Interviewer: What is the starting design, and how does it sit on lactoylglutathione lyase?

The target sequence: MSKMIFINLPVADLAAATSFYAALGCTKNDQFSDDSSSSMVWSDQITFQLLTRDYFQTFTSKPVGDAHGSCQVLLALSATSREEVDHLAGTAGGHGGKSDPRPPMDMGFLYNRAVEDPDGNVIELVWMNPDAVMGEAPEGVA

The starting minibinder, 65 residues long: SMSDIFLRYMQSFLAGVEPKEKPAFMLMVLNNFLKWFKENKSGEDAEKELKDFLKKFMKIYKSVQ

Co-folded model of the target and the binder:
Amino acid sequence: MSKMIFINLPVADLAAATSFYAALGCTKNDQFSDDSSSSMVWSDQITFQLLTRDYFQTFTSKPVGDAHGSCQVLLALSATSREEVDHLAGTAGGHGGKSDPRPPMDMGFLYNRAVEDPDGNVIELVWMNPDAVMGEAPEGVA
Amino acid sequence: SMSDIFLRYMQSFLAGVEPKEKPAFMLMVLNNFLKWFKENKSGEDAEKELKDFLKKFMKIYKSVQ
């Protein structure tokens, strides 16, 4: 049985954050969503749990952080193609986020763009060309 | 630097590679990175960056053998 990750994020505006993560490519799980939270499924093993700041605060005695003022995490998500990176980054930026807070990285075989969600969290979208990692080791390396 | 960014993403993808396939994975992506580096970097700063990169890369490579 594969291990899972559930990434709980405090959000100022639940509807806005839900729209952003849907545009990023997540699917909302309505069964596990309510007025205080949205369950945004990236893949079978990876879910973003968007919690209102008041609800998030009920789970910790620490002050709830502000991702606009500091960067605690870089959340890197793999994409299946270069075109998907461009599509998701461009689309999500228009849903209350910010496209390309840093320059894109393009090495041909490895490509990424970053976005910020409405709460300032940095999401990195990365693609590695599967042809670059498949097949036999290159001749002449030995 | 671009080489540090490469190392971070390479390590991330490496985590999903089967243990016995990790060395071959690293050598294949190294080849692609070196082609890119040769085409995009030059001069004294590039030599220093490549040297530092190779030191870090080899440390990881030894850990997966």

Designer: Its first helix lays M2, I5, F6, Y9 and F13 across the target's strands and the loop carrying target M105 and M107, while binder R8 forms a salt bridge with target E124. Its second helix brings F25, M28, V29 and N32 to the target's M128–G135 stretch, and F33 and W36 to target M107. All structures and binding outcomes here are in silico predictions, not measurements.

Interviewer: How does the binder variant R8M+Y9I+V29W fare?

Designer: It gives a large predicted loss. The substitutions remove R8's salt bridge and Y9's hydrogen bonds to target R102, N112 and E124, and add bulk where V29 meets target M128 and V133. The variant cannot be placed reliably, and no single substitution can be blamed.

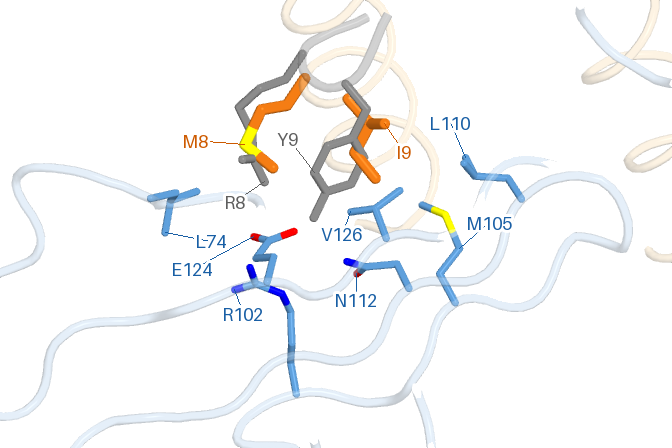
Y9I and R8M near target R102, N112 and E124, with old side chains gray, new ones orange and target residues blue. Throughout, dashed lines are the polar contacts of just the one model drawn; the text follows the consensus of the predictions, so the two can differ.

Interviewer: What about I5M+F13V+N32D?

Designer: It underperforms in silico. Valine shrinks the side chain lying against target S78, V126 and M128, and aspartate cannot donate a hydrogen bond to target A132's backbone as asparagine can. Either could matter, as could I5M, but the new arrangement is uncertain.

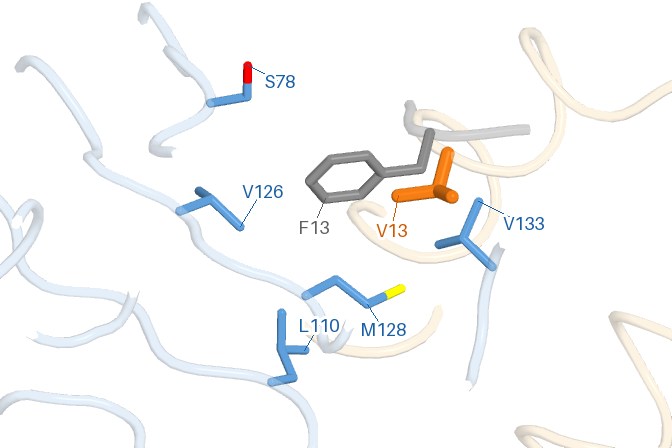
F13V beside target S78, V126 and M128.

Interviewer: And F13N+N32Y+W36K?

Designer: The predicted loss is large, with no dependable placement. Polar side chains replace the rings of F13 and W36, the latter resting on target M107, while position 32 grows bulkier. Lost hydrophobic contact is a plausible cause.

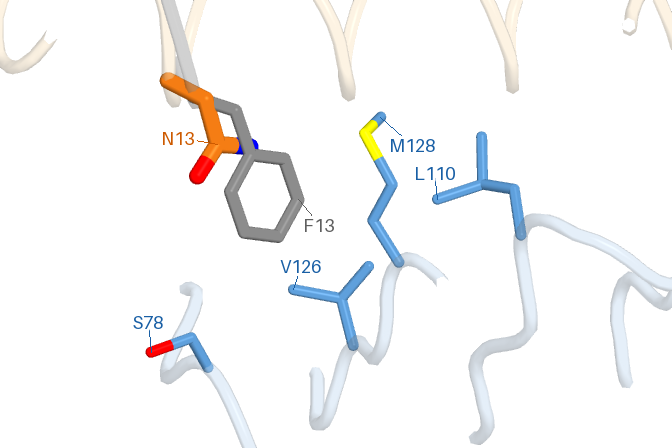
F13N, overlaid on the earlier design's pose, near target S78, V126 and M128.

Interviewer: What does Y9E do alone?

Designer: It is about level in silico, so Y9 stays. Glutamate keeps the hydrogen bond to target N112 and contact with target V126, but loses the other hydrogen bonds and sits near the target's negative E124. The contacts don't explain this tolerance.

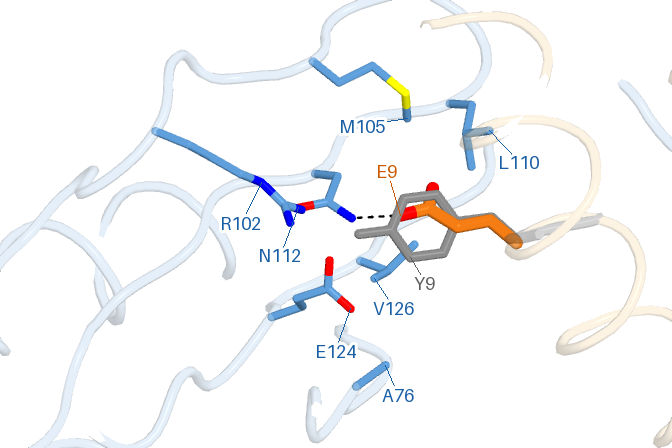
Y9E among target R102, N112, E124 and V126.

Interviewer: How about M2F+F13L+F33Y?

Designer: That brings a predicted loss. Binder M2 and F33 both touch target M107 beforehand, so the variant alters that patch along with the F13 site. Its geometry is too uncertain to say which matters.

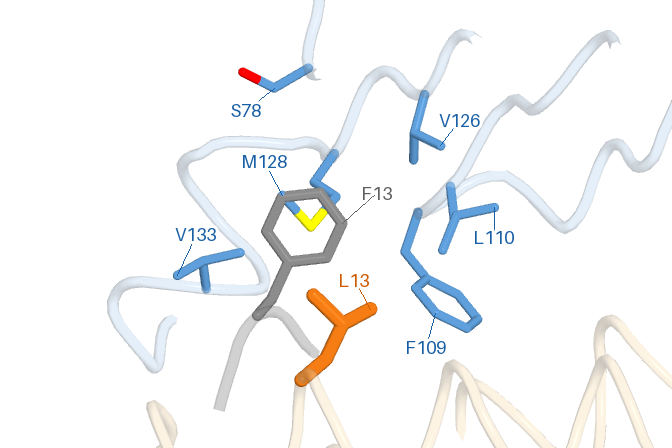
F13L near target S78, F109, V126 and M128.

Interviewer: And M58E?

Designer: The prediction hardly moves, and M58 stays. This position lies on the binder's third helix, where neither side chain makes lasting contact with the target.

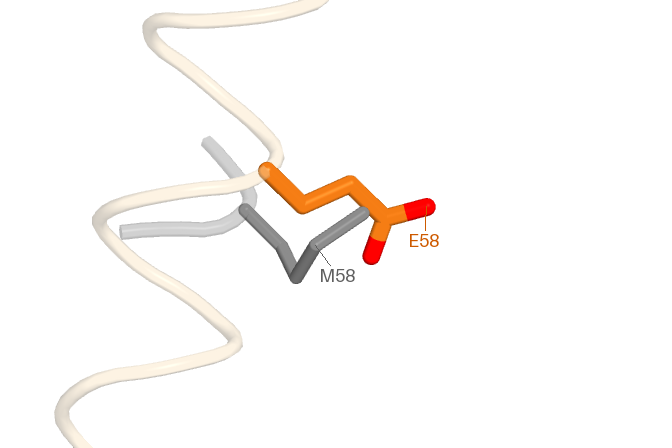
M58E, with no target residue close enough to draw.

Interviewer: What happens with I5L+R8N+W36L?

Designer: It underperforms heavily in silico and has no settled position. It removes the charge paired with target E124 and reshapes the side chains meeting target M105 and M107. Any of these could contribute.

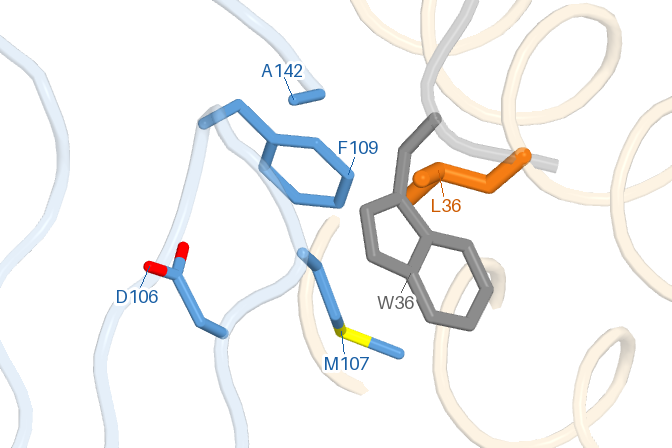
W36L beside target D106, M107 and F109.

Interviewer: What about F13L by itself?

Designer: A predicted loss, attributable this time to position 13. Leucine is still hydrophobic, so the surface around target S78, V126 and M128 seems to prefer phenylalanine's broad, flat ring. Leucine's own contacts remain unclear.

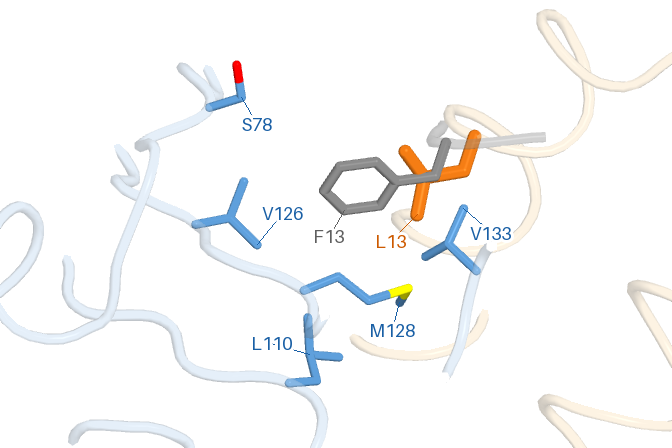
F13L facing target S78, V126 and M128.

Interviewer: And F13L+N31D+F33I?

Designer: Here the predicted loss is large, and the placement unreliable. Binder N31 has no persistent target contact, whereas F33 touches target M107. Removing another ring may compound F13L, though N31D cannot be excluded.

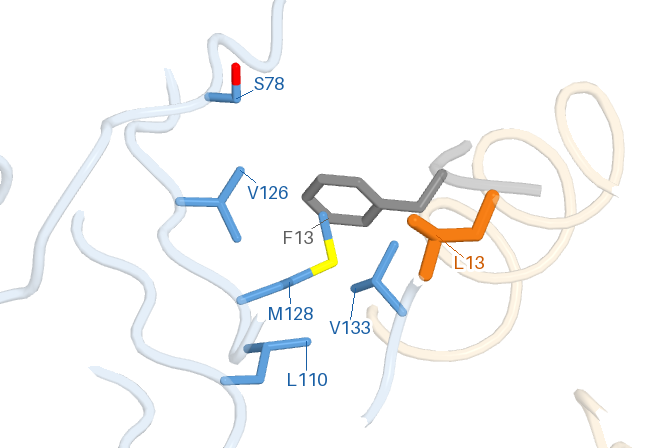
F13L with target L110, V126 and M128.

Interviewer: How does N32I do?

Designer: It underperforms in silico, without a trustworthy pose. N32 lies against target F109 and hydrogen-bonds to target A132's backbone. Isoleucine's branched, nonpolar side chain cannot make that bond, which may explain the cost.

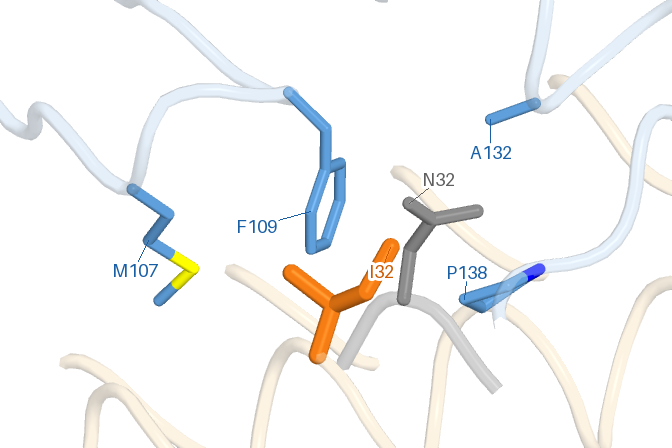
N32I near target F109 and A132.

Interviewer: And F25P?

Designer: The result is a predicted loss. F25 covers target M128 and V133, while proline offers less surface and lacks the backbone NH used in helical hydrogen bonding. With the pose unresolved, both lost contact and helix distortion are possible.

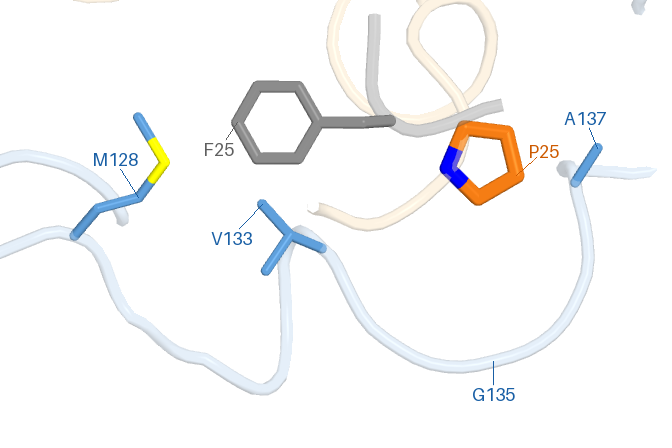
F25P, overlaid on the earlier design's pose, beside target M128 and V133.

Interviewer: What does M28N do?

Designer: It gives a predicted gain and becomes the working design. Methionine simply rests against target V133, M134 and G135, whereas asparagine hydrogen-bonds to the backbone of target V133 and E136 and touches target P138. A short amide probably suits this exposed backbone better.

The neighbors adjust too. Binder F6, A24 and F25 gain contact with target L110, A137 and M134, respectively, while binder V29 and N32 ease away from target M128 and A132.

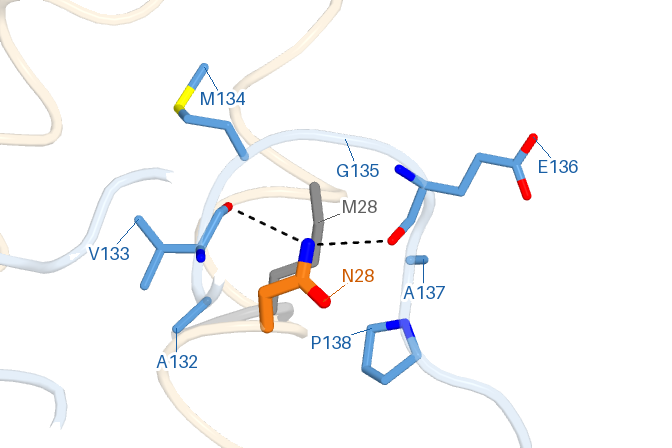
M28N alongside target V133, G135, E136 and P138.

Interviewer: On that background, what about N31S?

Designer: There is no appreciable predicted change, so N31 stays. It now reaches target P138 and V141. Serine keeps only the former contact, suggesting that the latter adds little.

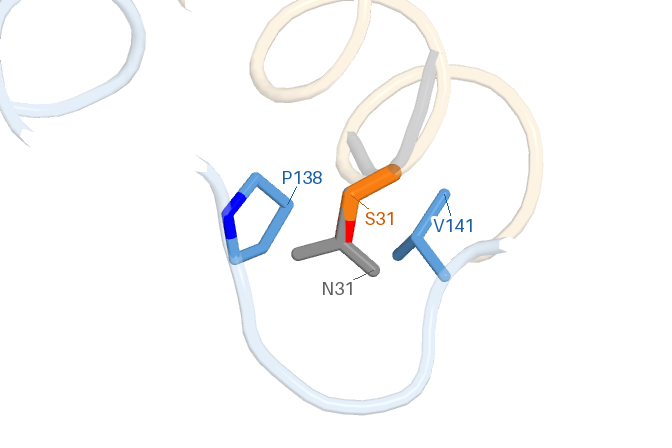
N31S near target P138 and V141.

Interviewer: And S12M?

Designer: It outperforms the working design in silico and is carried forward with M28N. Serine has no stable target contact, but methionine reaches from the first helix to the target's strand residues A76, S78 and V126. Its long, flexible side chain probably covers previously unused surface.

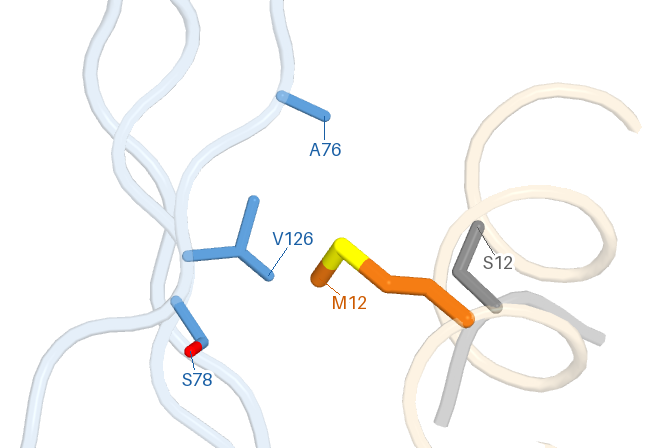
S12M facing target A76, S78 and V126.

Interviewer: How does M2L+N32V+W36T compare?

Designer: It suffers a large predicted loss. Valine cannot keep N32's hydrogen bond to target A132, threonine offers target M107 far less surface than tryptophan, and leucine changes the shape beside target M105. No reliable arrangement emerges, and the effects cannot be separated.

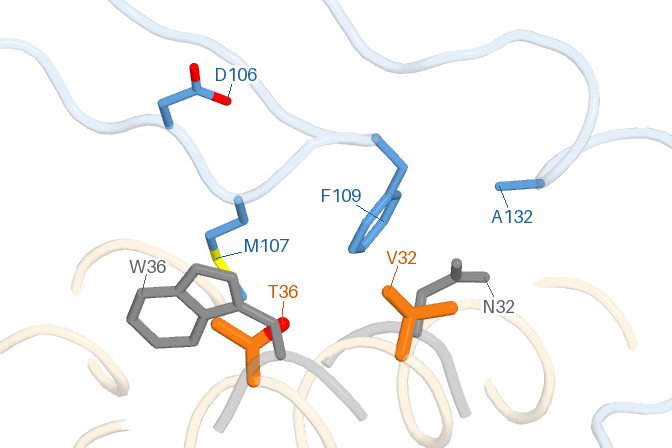
N32V and W36T near target M107, F109 and A132.

Interviewer: What about Y9K?

Designer: It underperforms in silico. Lysine forms a salt bridge with target E124, but binder R8 loses its own. Lysine also approaches the target's positive R102 and gives up tyrosine's hydrogen bonds and contact with target M105. Since Y9E sheds contacts without a clear cost in the starting design, the added positive charge may be the trouble.

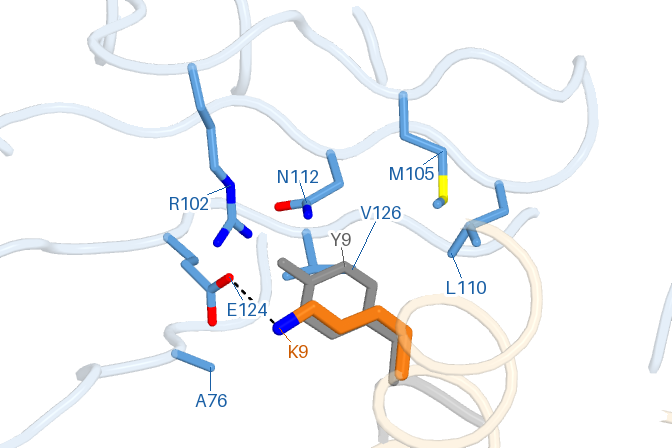
Y9K among target R102, L110, E124 and V126.

Interviewer: And I5Q+Y9F+N31D?

Designer: Together they give a predicted gain, and all enter the working design. Q5 keeps contact with target M105 and adds a hydrogen bond to target N112. F9 loses tyrosine's hydrogen bonds but still nestles against target M105, L110, N112, E124 and V126. D31 touches target P138 but not V141, and binder M12 trades target V126 for L77. Glutamine may take over part of the hydroxyl's role, although this variant isolates no substitution.

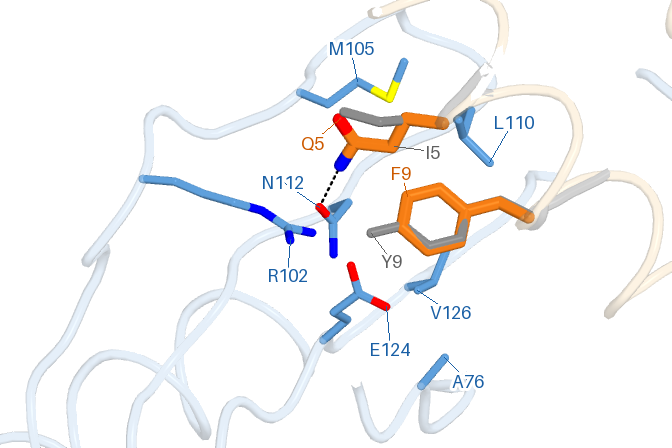
Y9F and I5Q near target M105, N112 and E124.

Interviewer: What does reverting with D31N do?

Designer: Predicted binding is essentially unchanged, and D31 stays. Both side chains touch target P138, and binder F6 picks up target M105 in this variant. The preceding gain therefore probably comes from I5Q, Y9F or their combination.

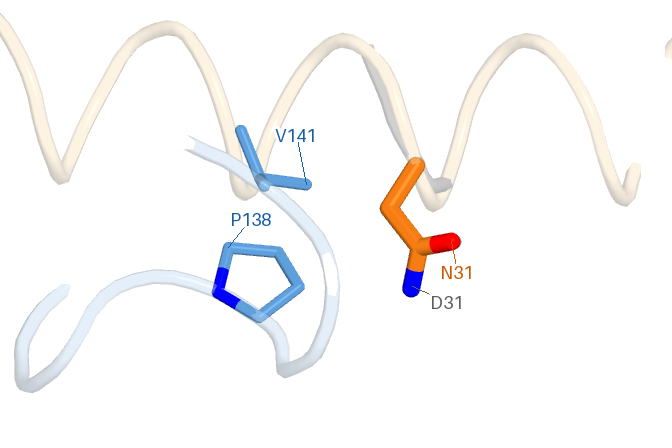
D31N beside target P138 and V141.

Interviewer: Which design comes out best overall?

Designer: The one carrying I5Q+Y9F+S12M+M28N+N31D. It far outperforms the start in silico, and its interface is modelled with confidence.

Its sequence: SMSDQFLRFMQMFLAGVEPKEKPAFMLNVLDNFLKWFKENKSGEDAEKELKDFLKKFMKIYKSVQ

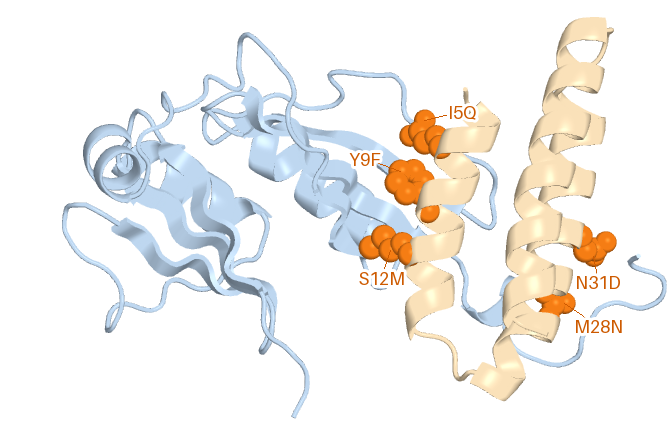
The whole final complex, with the target pale blue, the binder pale orange and side chains that differ from the start as orange spheres.

Interviewer: So what does this target want from a binder?

Designer: The predictions favor broad hydrophobic cover with a few well-placed amides. On the binder's first helix, that means phenylalanine at 13 over target V126 and M128, and methionine at 12 reaching target A76 and S78. Q5 and F9 are favored as a pair near target N112.

On the second helix, they favor asparagines at 28 and 32, hydrogen-bonding to the target's backbone between A132 and E136, with F25 against target M128 and V133. Binder F6, F33 and W36 surround target M107, and keeping them aromatic looks prudent, though F6 is never varied and the others change only in combinations. The case for keeping R8 opposite target E124 is similarly indirect.

Binder positions 31 and 58 tolerate the single substitutions examined. The predictions argue against shrinking F13, replacing N32 with a branched hydrophobic residue, putting proline at 25, or placing lysine at 9 beside target R102.